The target is a DUF4326 domain-containing protein from bacteria, and the binder is an 89-residue minibinder.

Target sequence: MPERIQRKRTKGWKMPTNAIYVGRPTSWGNPYADKDNSELVRLFSQNCLTPEFMRSVRSELKGKDLVCWCPLDQLCHADVLLNIANEEAD
Starting binder, the first reference: SKSLVERTFEKAEEINPTMARQVRKLFDAAPPEAQREIIRVLANFVRKEDELDDKGVEDPKRFERVEVDAMTRIMRIVARARAAAAAAQ

The predicted pose of the binder on its target:
């Protein structure tokens, strides 16, 4: 099951080989900043999910663990990306 | 033996493989002068990451700032190259 992974810079931590970093400055990143995480996720969901972007998410992120800096106990745009990428079609 | 370009991308991929792949696409599409500028920025990015590691920095915001700054500079290089190409038509 694809999961969200917290990126770290502690000694010994390495980016998993089958994971995709979805934070800034990559094209997957949330362009909004400097707000509460719930507000950042809301703005991402409202303004960044164009049909072209969602198509890319489904084609490129399906089945991949997603990495960002956010602690796992906080909301993150990566959760939105996981849901879109791995939604099942009827 | 590996070229400077290859070594620089290998180091960048160890740091952030997703960012490195996106930069590679921009690099491959860029003309030679812009390619040289992109490699200088990417090499500087690698050096700054090494400096933070050598100092024992673990704060994610310091590393994110270095990555964002590098990509911002690369996107400016690409934009200037695209504008120059458009003006030449």
């Amino acid at each position: 099951m694809p999961e969200r992974i917290q990126r770290k810079r502690t000694k010994g931590w390495k980016m998993p080989t089958n994971a995709i970093y979805v934070g800034r400055p990559t094209s997957w990143g949330n362009p909004y900043a400097d707000k509460d995480n719930s507000e950042l996720v809301r703005l991402f969901s409202q303004n960044c999910l164009t049909p072209e972007f969602m198509r890319s998410v489904r084609s490129e992120l399906k089945g991949k663990d997603l990495v960002c800096w956010c602690p796992l106990d906080q909301l993150c745009h990566a959760d939105v990306l996981l849901n879109i990428a791995n939604e099942e079609a009827d | 033996s590996k070229s400077l370009v290859e070594r620089t991308f290998e180091k960048a991929e160890e740091i952030n493989p997703t960012m490195a792949r996106q930069v590679r696409k921009l690099f491959d599409a860029a003309p030679p002068e812009a390619q040289r500028e992109i490699i200088r920025v990417l090499a500087n990015f690698v050096r700054k990451e090494d400096e933070l590691d050598d100092k024992g920095v673990e704060d994610p915001k310091r590393f994110e700032r270095v990555e964002v700054d590098a990509m911002t500079r690369i996107m400016r290089i690409v934009a200037r190259a695209r504008a120059a190409a458009a003006a030449a038509q």

Both the structures and the effects on binding are computed, the latter from how favourably a structure prediction model rates the interface; nothing here is measured.

The first mutant is N16L + F63M. Asn16 sits in a binder loop and touches target Tyr21; Phe63, on helix 4, lies against target Arg9 and Trp69. The modelled interface deteriorates sharply, and the reference stays. The model no longer docks the binder with confidence, so no new contacts can be read. A likely factor is the loss of an aromatic ring beside Arg9 and Trp69, though N16L changes at the same time and may share the blame.

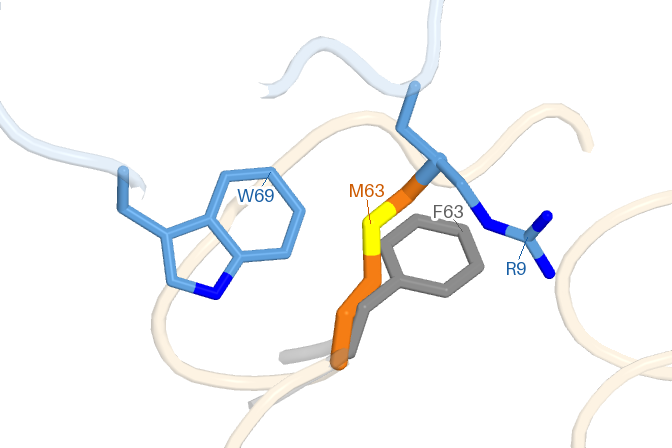
F63M in close-up, with the old side chain gray, the new one orange and target residues Arg9 and Trp69 blue. These views use one predicted model apiece and draw its polar contacts as dashes; some don't hold up in repeat predictions, and the text doesn't count them.

Next comes L4F + Q22E. Leu4, on helix 1, has no steady contact with the target. Gln22, on helix 2, lies against target Thr26 and Ser27 and hydrogen-bonds to Ser27, both to its backbone and to the residue itself. Predicted binding is essentially unchanged, and the reference is kept. Glu22 retains every one of those contacts, and Phe4 still touches nothing. Glutamate is close to glutamine in size and can also hydrogen-bond, which probably explains why the swap is tolerated.

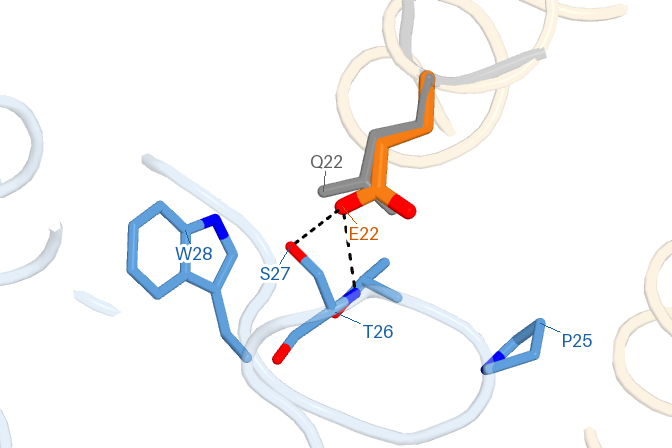
Q22E in close-up, with target residues Pro25, Thr26, Ser27 and Trp28.

The third mutant, Q22F + F63S, returns to two contact positions: Gln22 with its hydrogen bonds to target Ser27, and Phe63 against Arg9 and Trp69. It comes out far behind in the prediction, so the reference stands. No reliable docked arrangement remains. Phenylalanine cannot hydrogen-bond through its side chain and serine has no ring, so each mutation plausibly removes something useful; the pair cannot say which matters more.

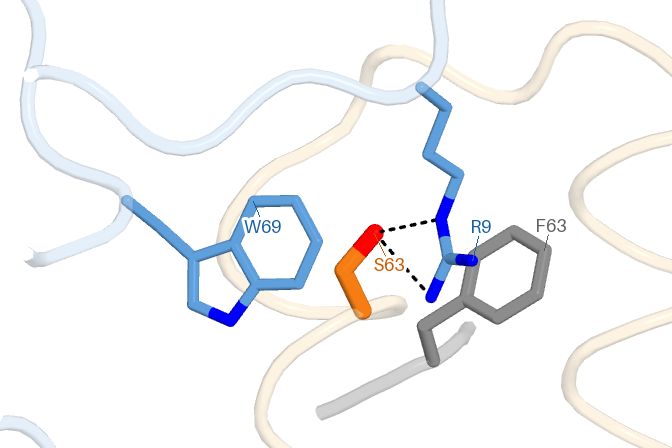
F63S in close-up, with target residues Arg9 and Trp69.

In P17W + E58K, Pro17 on helix 2 rests against target Met15, while Glu58, in a loop, has only marginal contact with target Arg9 and Thr10. Predicted binding is greatly reduced, and the reference does not move. Trp17 makes only slight contact with Met15 and Thr17 of the target, and Lys58 has no steady partner. Binder Glu64 does gain a contact with target Arg24, but this does not rescue the mutant. Tryptophan is much larger than proline and may simply fit poorly here, although the charge reversal at 58 could contribute.

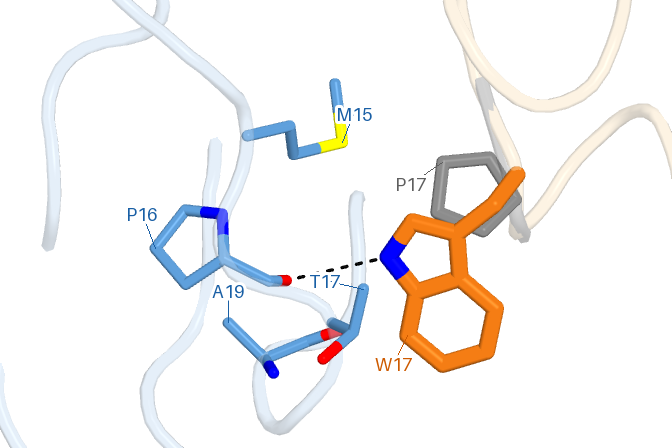
P17W in close-up, with target residues Met15, Pro16, Thr17 and Ala19.

The next mutant changes four contact residues: I15Y + T18L + F63Q + M71I. Ile15, on helix 1, gives a backbone hydrogen bond to target Arg7. Thr18, on helix 2, touches target Ile20, Tyr21 and Thr26, and its side chain hydrogen-bonds to the backbone of Tyr21. Phe63 lies on Arg9 and Trp69, and Met71, on helix 4, on Pro25. The modelled interface collapses, leaving the reference in place and no trustworthy pose to inspect. Leucine cannot replace threonine's side-chain hydrogen bond, which is one likely cost among four that cannot be separated.

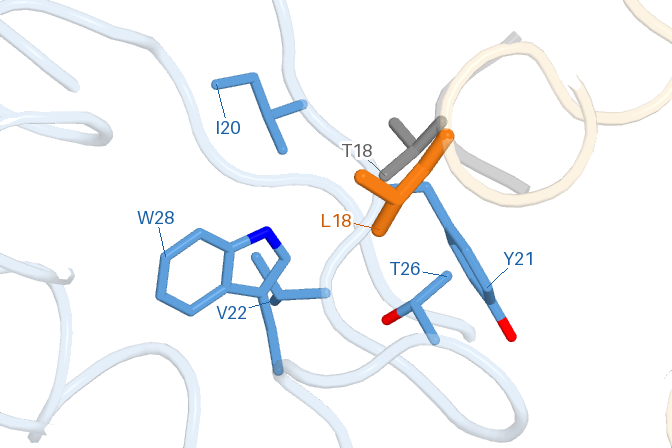
T18L laid onto the earlier design's pose, with target residues Ile20, Tyr21, Val22, Thr26 and Trp28.

T18E + E67W tests Thr18 again, together with Glu67 on helix 4, which forms a salt bridge with target Arg7 and touches Pro25. This mutant falls far behind the reference, which is retained. Its docking is too uncertain to assign contacts. Tryptophan is uncharged, so it cannot keep the salt bridge to Arg7; the larger, charged residue at 18 may also hurt.

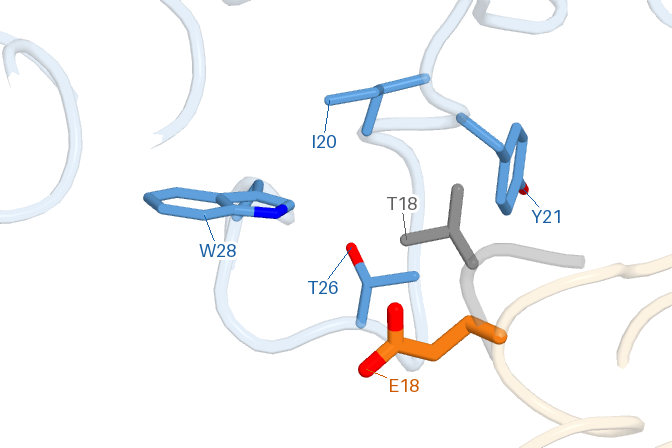
T18E in close-up, with target residues Ile20, Tyr21, Thr26 and Trp28.

L4F + F45M alters two residues away from the interface: Leu4 on helix 1 and Phe45 on helix 3, neither with a steady target contact. The mutant comes out ahead in the prediction and becomes the new reference. Phe4 and Met45 do not reach the target either, so the contacts do not explain the gain. L4F made no clear difference alongside Q22E earlier, but that does not prove F45M is responsible.

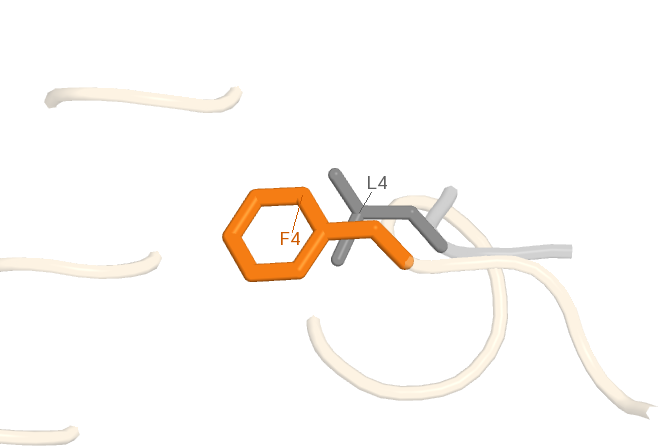
L4F in close-up, with no target residue near enough to be drawn.

On this new reference, I15W + P17I + T18Y + V68Q changes the residue bonded to Arg7, the proline against Met15, the threonine bonded to Tyr21, and Val68, a helix 4 residue touching target Arg24 and Pro25. Predicted binding drops steeply, and the reference holds. The model offers no dependable placement of the binder. Tyrosine keeps a hydroxyl group but is far bulkier than threonine, so size may be the trouble at 18; the other three mutations remain possible causes.

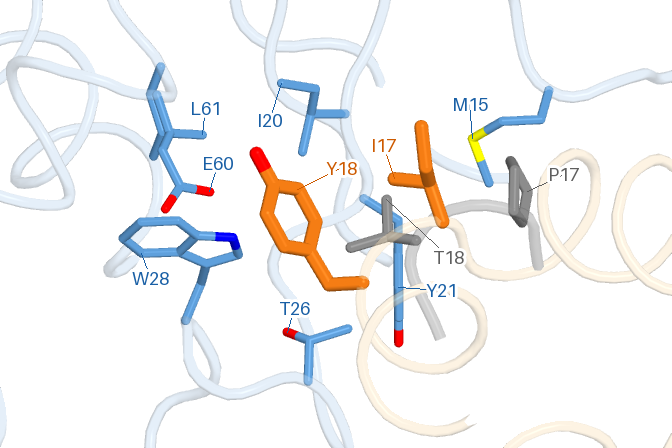
T18Y and P17I in close-up, with target residues including Met15, Ile20, Tyr21, Thr26 and Trp28.

E14M + P60Y pairs Glu14, on helix 1 and only marginally near target Lys14, with Pro60, on helix 4 against target Trp69. The modelled interface deteriorates, though less drastically than in the previous mutant, and the reference is unchanged. Met14 stays marginal and Tyr60 still touches Trp69, but binder Glu58 loses its contact with target Thr10. Proline is unusually rigid, and giving that up may disturb the neighbouring loop.

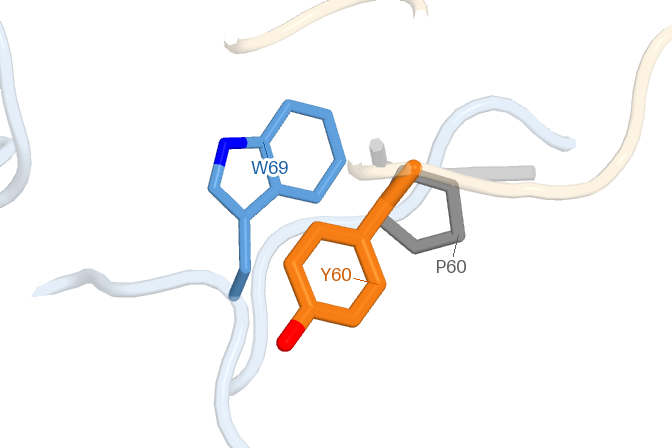
P60Y in close-up, with target residue Trp69.

P60N + M71L revisits Pro60 at Trp69 and Met71 at Pro25. The result is a large predicted loss, and the reference remains. Surprisingly, Asn60 still touches Trp69 and Leu71 still touches Pro25; what disappears is again Glu58's contact with Thr10. Loss of proline's rigidity could again be involved, but M71L is not ruled out, and the listed contacts alone hardly account for so large a drop.

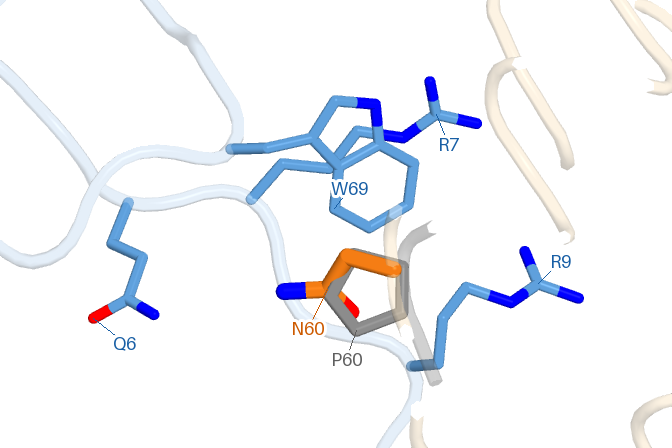
P60N in close-up, with target residues Gln6, Arg7, Arg9 and Trp69.

N16R + D53E combines loop residue Asn16, touching Tyr21, with Asp53 on helix 3, which forms a salt bridge with target Arg9. Predicted binding is much reduced, so the reference stays. A confident complex is no longer found. D53E preserves the negative charge, whereas N16R brings a positive charge towards an arginine-bearing surface, so repulsion is a reasonable suspicion, not a demonstrated cause.

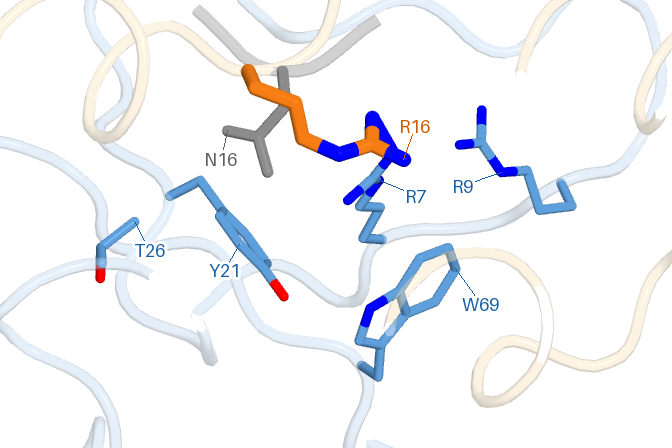
N16R in close-up, with target residues Arg7, Arg9, Tyr21, Thr26 and Trp69.

E49R + E64W replaces two glutamates. Glu49, on helix 3, pairs with target Arg9 in a salt bridge, and Glu64, on helix 4, lies against Trp69. The mutant ranks far below the reference, which is kept, and its binding pose cannot be trusted. Arginine at 49 would repel Arg9 where glutamate attracted it, a probable cost, though E64W may add its own.

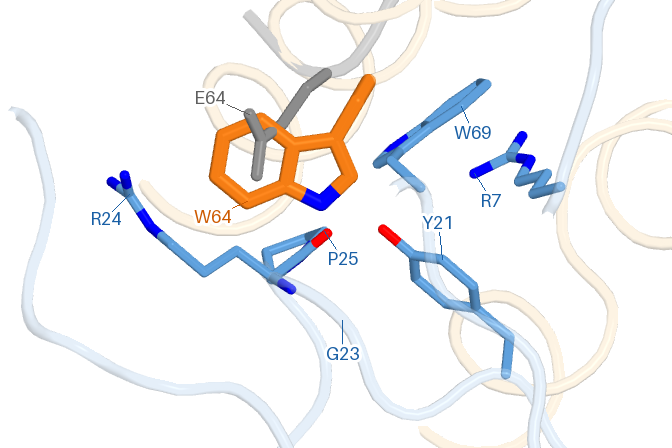
E64W laid onto the earlier design's pose, with target residues including Arg24, Pro25 and Trp69.

I15Y + E67Y changes Ile15, with its backbone hydrogen bond to Arg7, and Glu67, with its salt bridge to the same arginine and its contact with Pro25. The modelled interface again deteriorates badly, and the reference survives. No contacts can be assigned with confidence. Tyrosine lacks the negative charge that glutamate offers Arg7, which fits the loss, but I15Y is not separated from it.

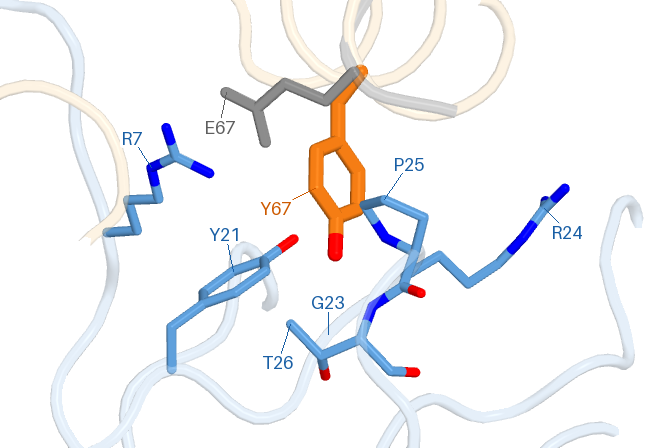
E67Y laid onto the earlier design's pose, with target residues including Arg7, Arg24 and Pro25.

Q22E + R62I brings Q22E back. Gln22 still touches Thr26 and Ser27 and hydrogen-bonds to Ser27; Arg62, on helix 4, has no steady target contact. Predicted binding is improved, and this mutant is the new reference. Glu22 reproduces all of glutamine's contacts and Ile62 makes none, so the interface offers no explanation. Q22E was neutral beside L4F, but the credit here still belongs to the pair.

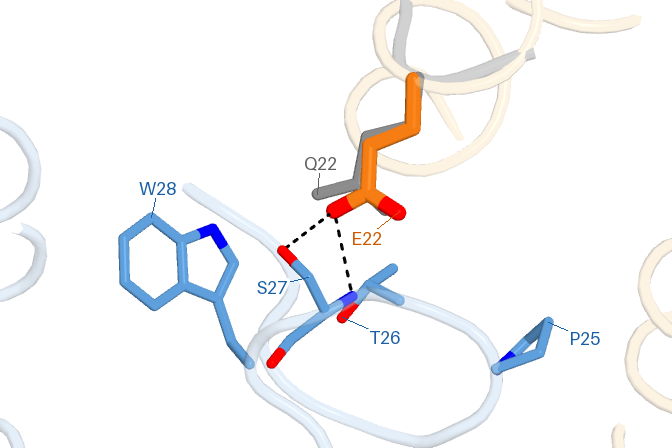
Q22E in close-up on this reference, with target residues Pro25, Thr26, Ser27 and Trp28.

E58T + E67R starts from Glu58, touching Thr10, and Glu67, bridging to Arg7 and touching Pro25. The mutant is far behind in the prediction, and the reference does not change. Its pose is unreliable. Arginine at 67 would set like charges against each other at Arg7, the likeliest problem, with a possible contribution from E58T.

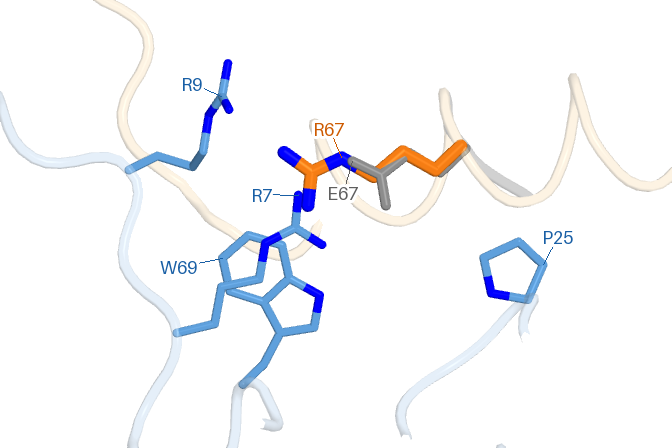
E67R laid onto the earlier design's pose, with target residues Arg7, Arg9, Pro25 and Trp69.

T18I + P60I replaces Thr18, hydrogen-bonded to the backbone of Tyr21, and Pro60, resting on Trp69. Predicted binding suffers a large loss, and the reference stands. The docked arrangement cannot be established. Isoleucine is similar in size to threonine but has no hydroxyl, so the missing hydrogen bond is a plausible reason, with P60I as a second candidate.

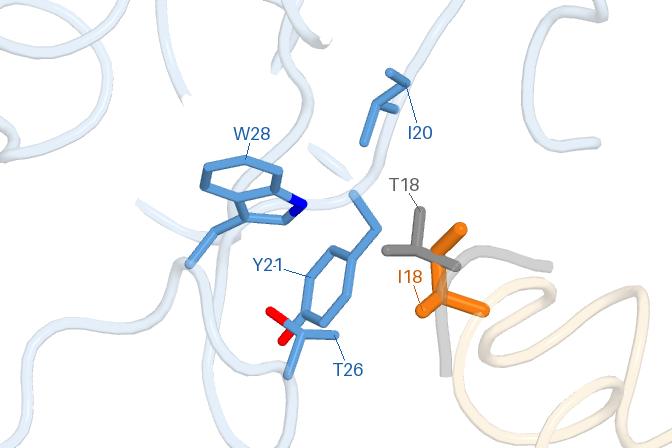
T18I in close-up, with target residues Ile20, Tyr21, Thr26 and Trp28.

V5P + R21G + K55L + F63W makes three mutations at residues without steady target contacts (Val5 on helix 1, Arg21 on helix 2, Lys55 on helix 3) and one at Phe63, against Arg9 and Trp69. The modelled interface improves, and all four mutations enter the reference. Trp63 keeps both of phenylalanine's contacts, and Asn16 gains one with Arg7. Meanwhile Glu49 loses its salt bridge with Arg9, and Glu64 its contact with Trp69. Tryptophan preserves an aromatic surface at 63, which may help, but the gain belongs to all four mutations together.

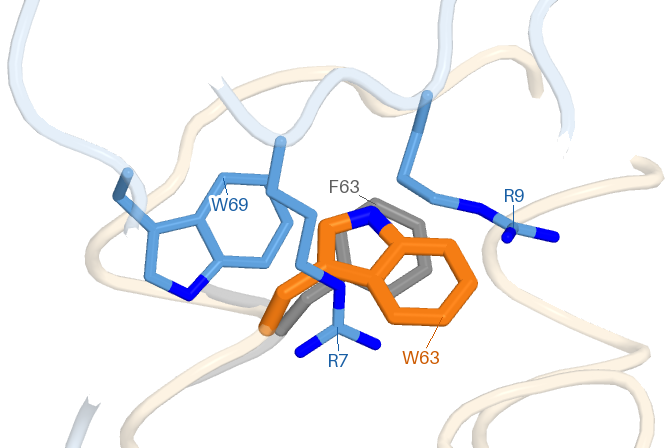
F63W in close-up, with target residues Arg7, Arg9 and Trp69.

E22W + E58T changes Glu22, which touches Thr26 and hydrogen-bonds to Ser27, and Glu58, which touches Thr10. The mutant comes out far behind, and the reference is kept. Trp22 touches Thr26, Ser27 and Trp28 but makes no hydrogen bonds. Thr58 shifts to Arg9, Glu64 gains a salt bridge with Arg24, and Thr18 loses Thr26. Tryptophan's bulky, mostly nonpolar side chain probably replaces glutamate's polar contacts poorly, though E58T also changes the surroundings.

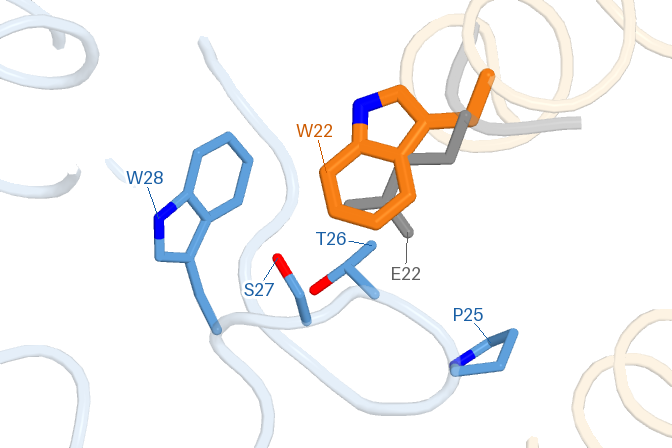
E22W in close-up, with target residues Pro25, Thr26, Ser27 and Trp28.

I15W + M19N alters Ile15, with its backbone hydrogen bond to Arg7, and Met19, a helix 2 residue against Pro25. Predicted binding is reduced, and the reference remains. Trp15 keeps the backbone bond and adds a contact with Arg9; Asn19 still touches Pro25. Asparagine is smaller and more polar than methionine, perhaps a poorer match for proline, but the contact list does not settle the matter.

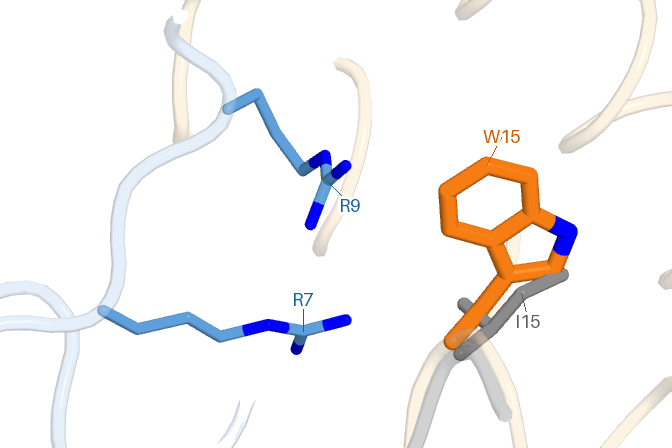
I15W in close-up, with target residues Arg7 and Arg9.

The overall best is therefore the mutant that introduced F63W, predicted to bind far better than the starting design. It carries L4F, V5P, R21G, Q22E, F45M, K55L, R62I and F63W.

Final binder: SKSFPERTFEKAEEINPTMAGEVRKLFDAAPPEAQREIIRVLANMVRKEDELDDLGVEDPKIWERVEVDAMTRIMRIVARARAAAAAAQ

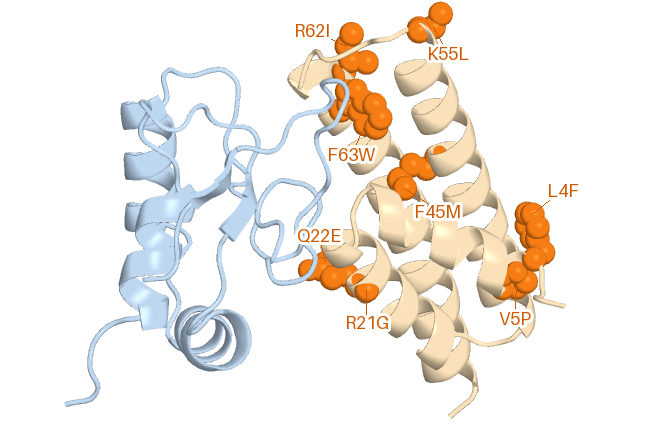
The whole final complex, with the target pale blue, the binder pale orange and the side chains that differ from the start shown as orange spheres.

What does this target want from a binder? The predictions favour a small side chain with a hydroxyl at 18, facing Tyr21: leucine, isoleucine, glutamate and tyrosine all appear in mutants that fare much worse. At 22 they favour a polar side chain that can hydrogen-bond to Ser27; glutamine and glutamate serve, while mutants with phenylalanine or tryptophan fall far behind. Position 63 calls for an aromatic ring against Arg9 and Trp69, since tryptophan appears in an improved mutant and methionine, serine and glutamine only in poor ones.

Negative charge suits the arginines. Glu67 pairs with Arg7, and no mutant replacing it holds up; Asp53 pairs with Arg9. Glu49's salt bridge is absent from the best design, so it seems less essential, though arginine there looks risky. Proline is the safest choice at 17 and 60, and Ile15, Asn16, Met19, Val68 and Met71 are best left alone until single mutations test them. Avoid adding positive charge near Arg7 and Arg9, or bulk beside Tyr21. Finally, residues away from the interface deserve attention too: some accompany predicted gains that the contacts cannot explain. Nearly all these lessons come from combined mutations, so they are preferences to test, not rules.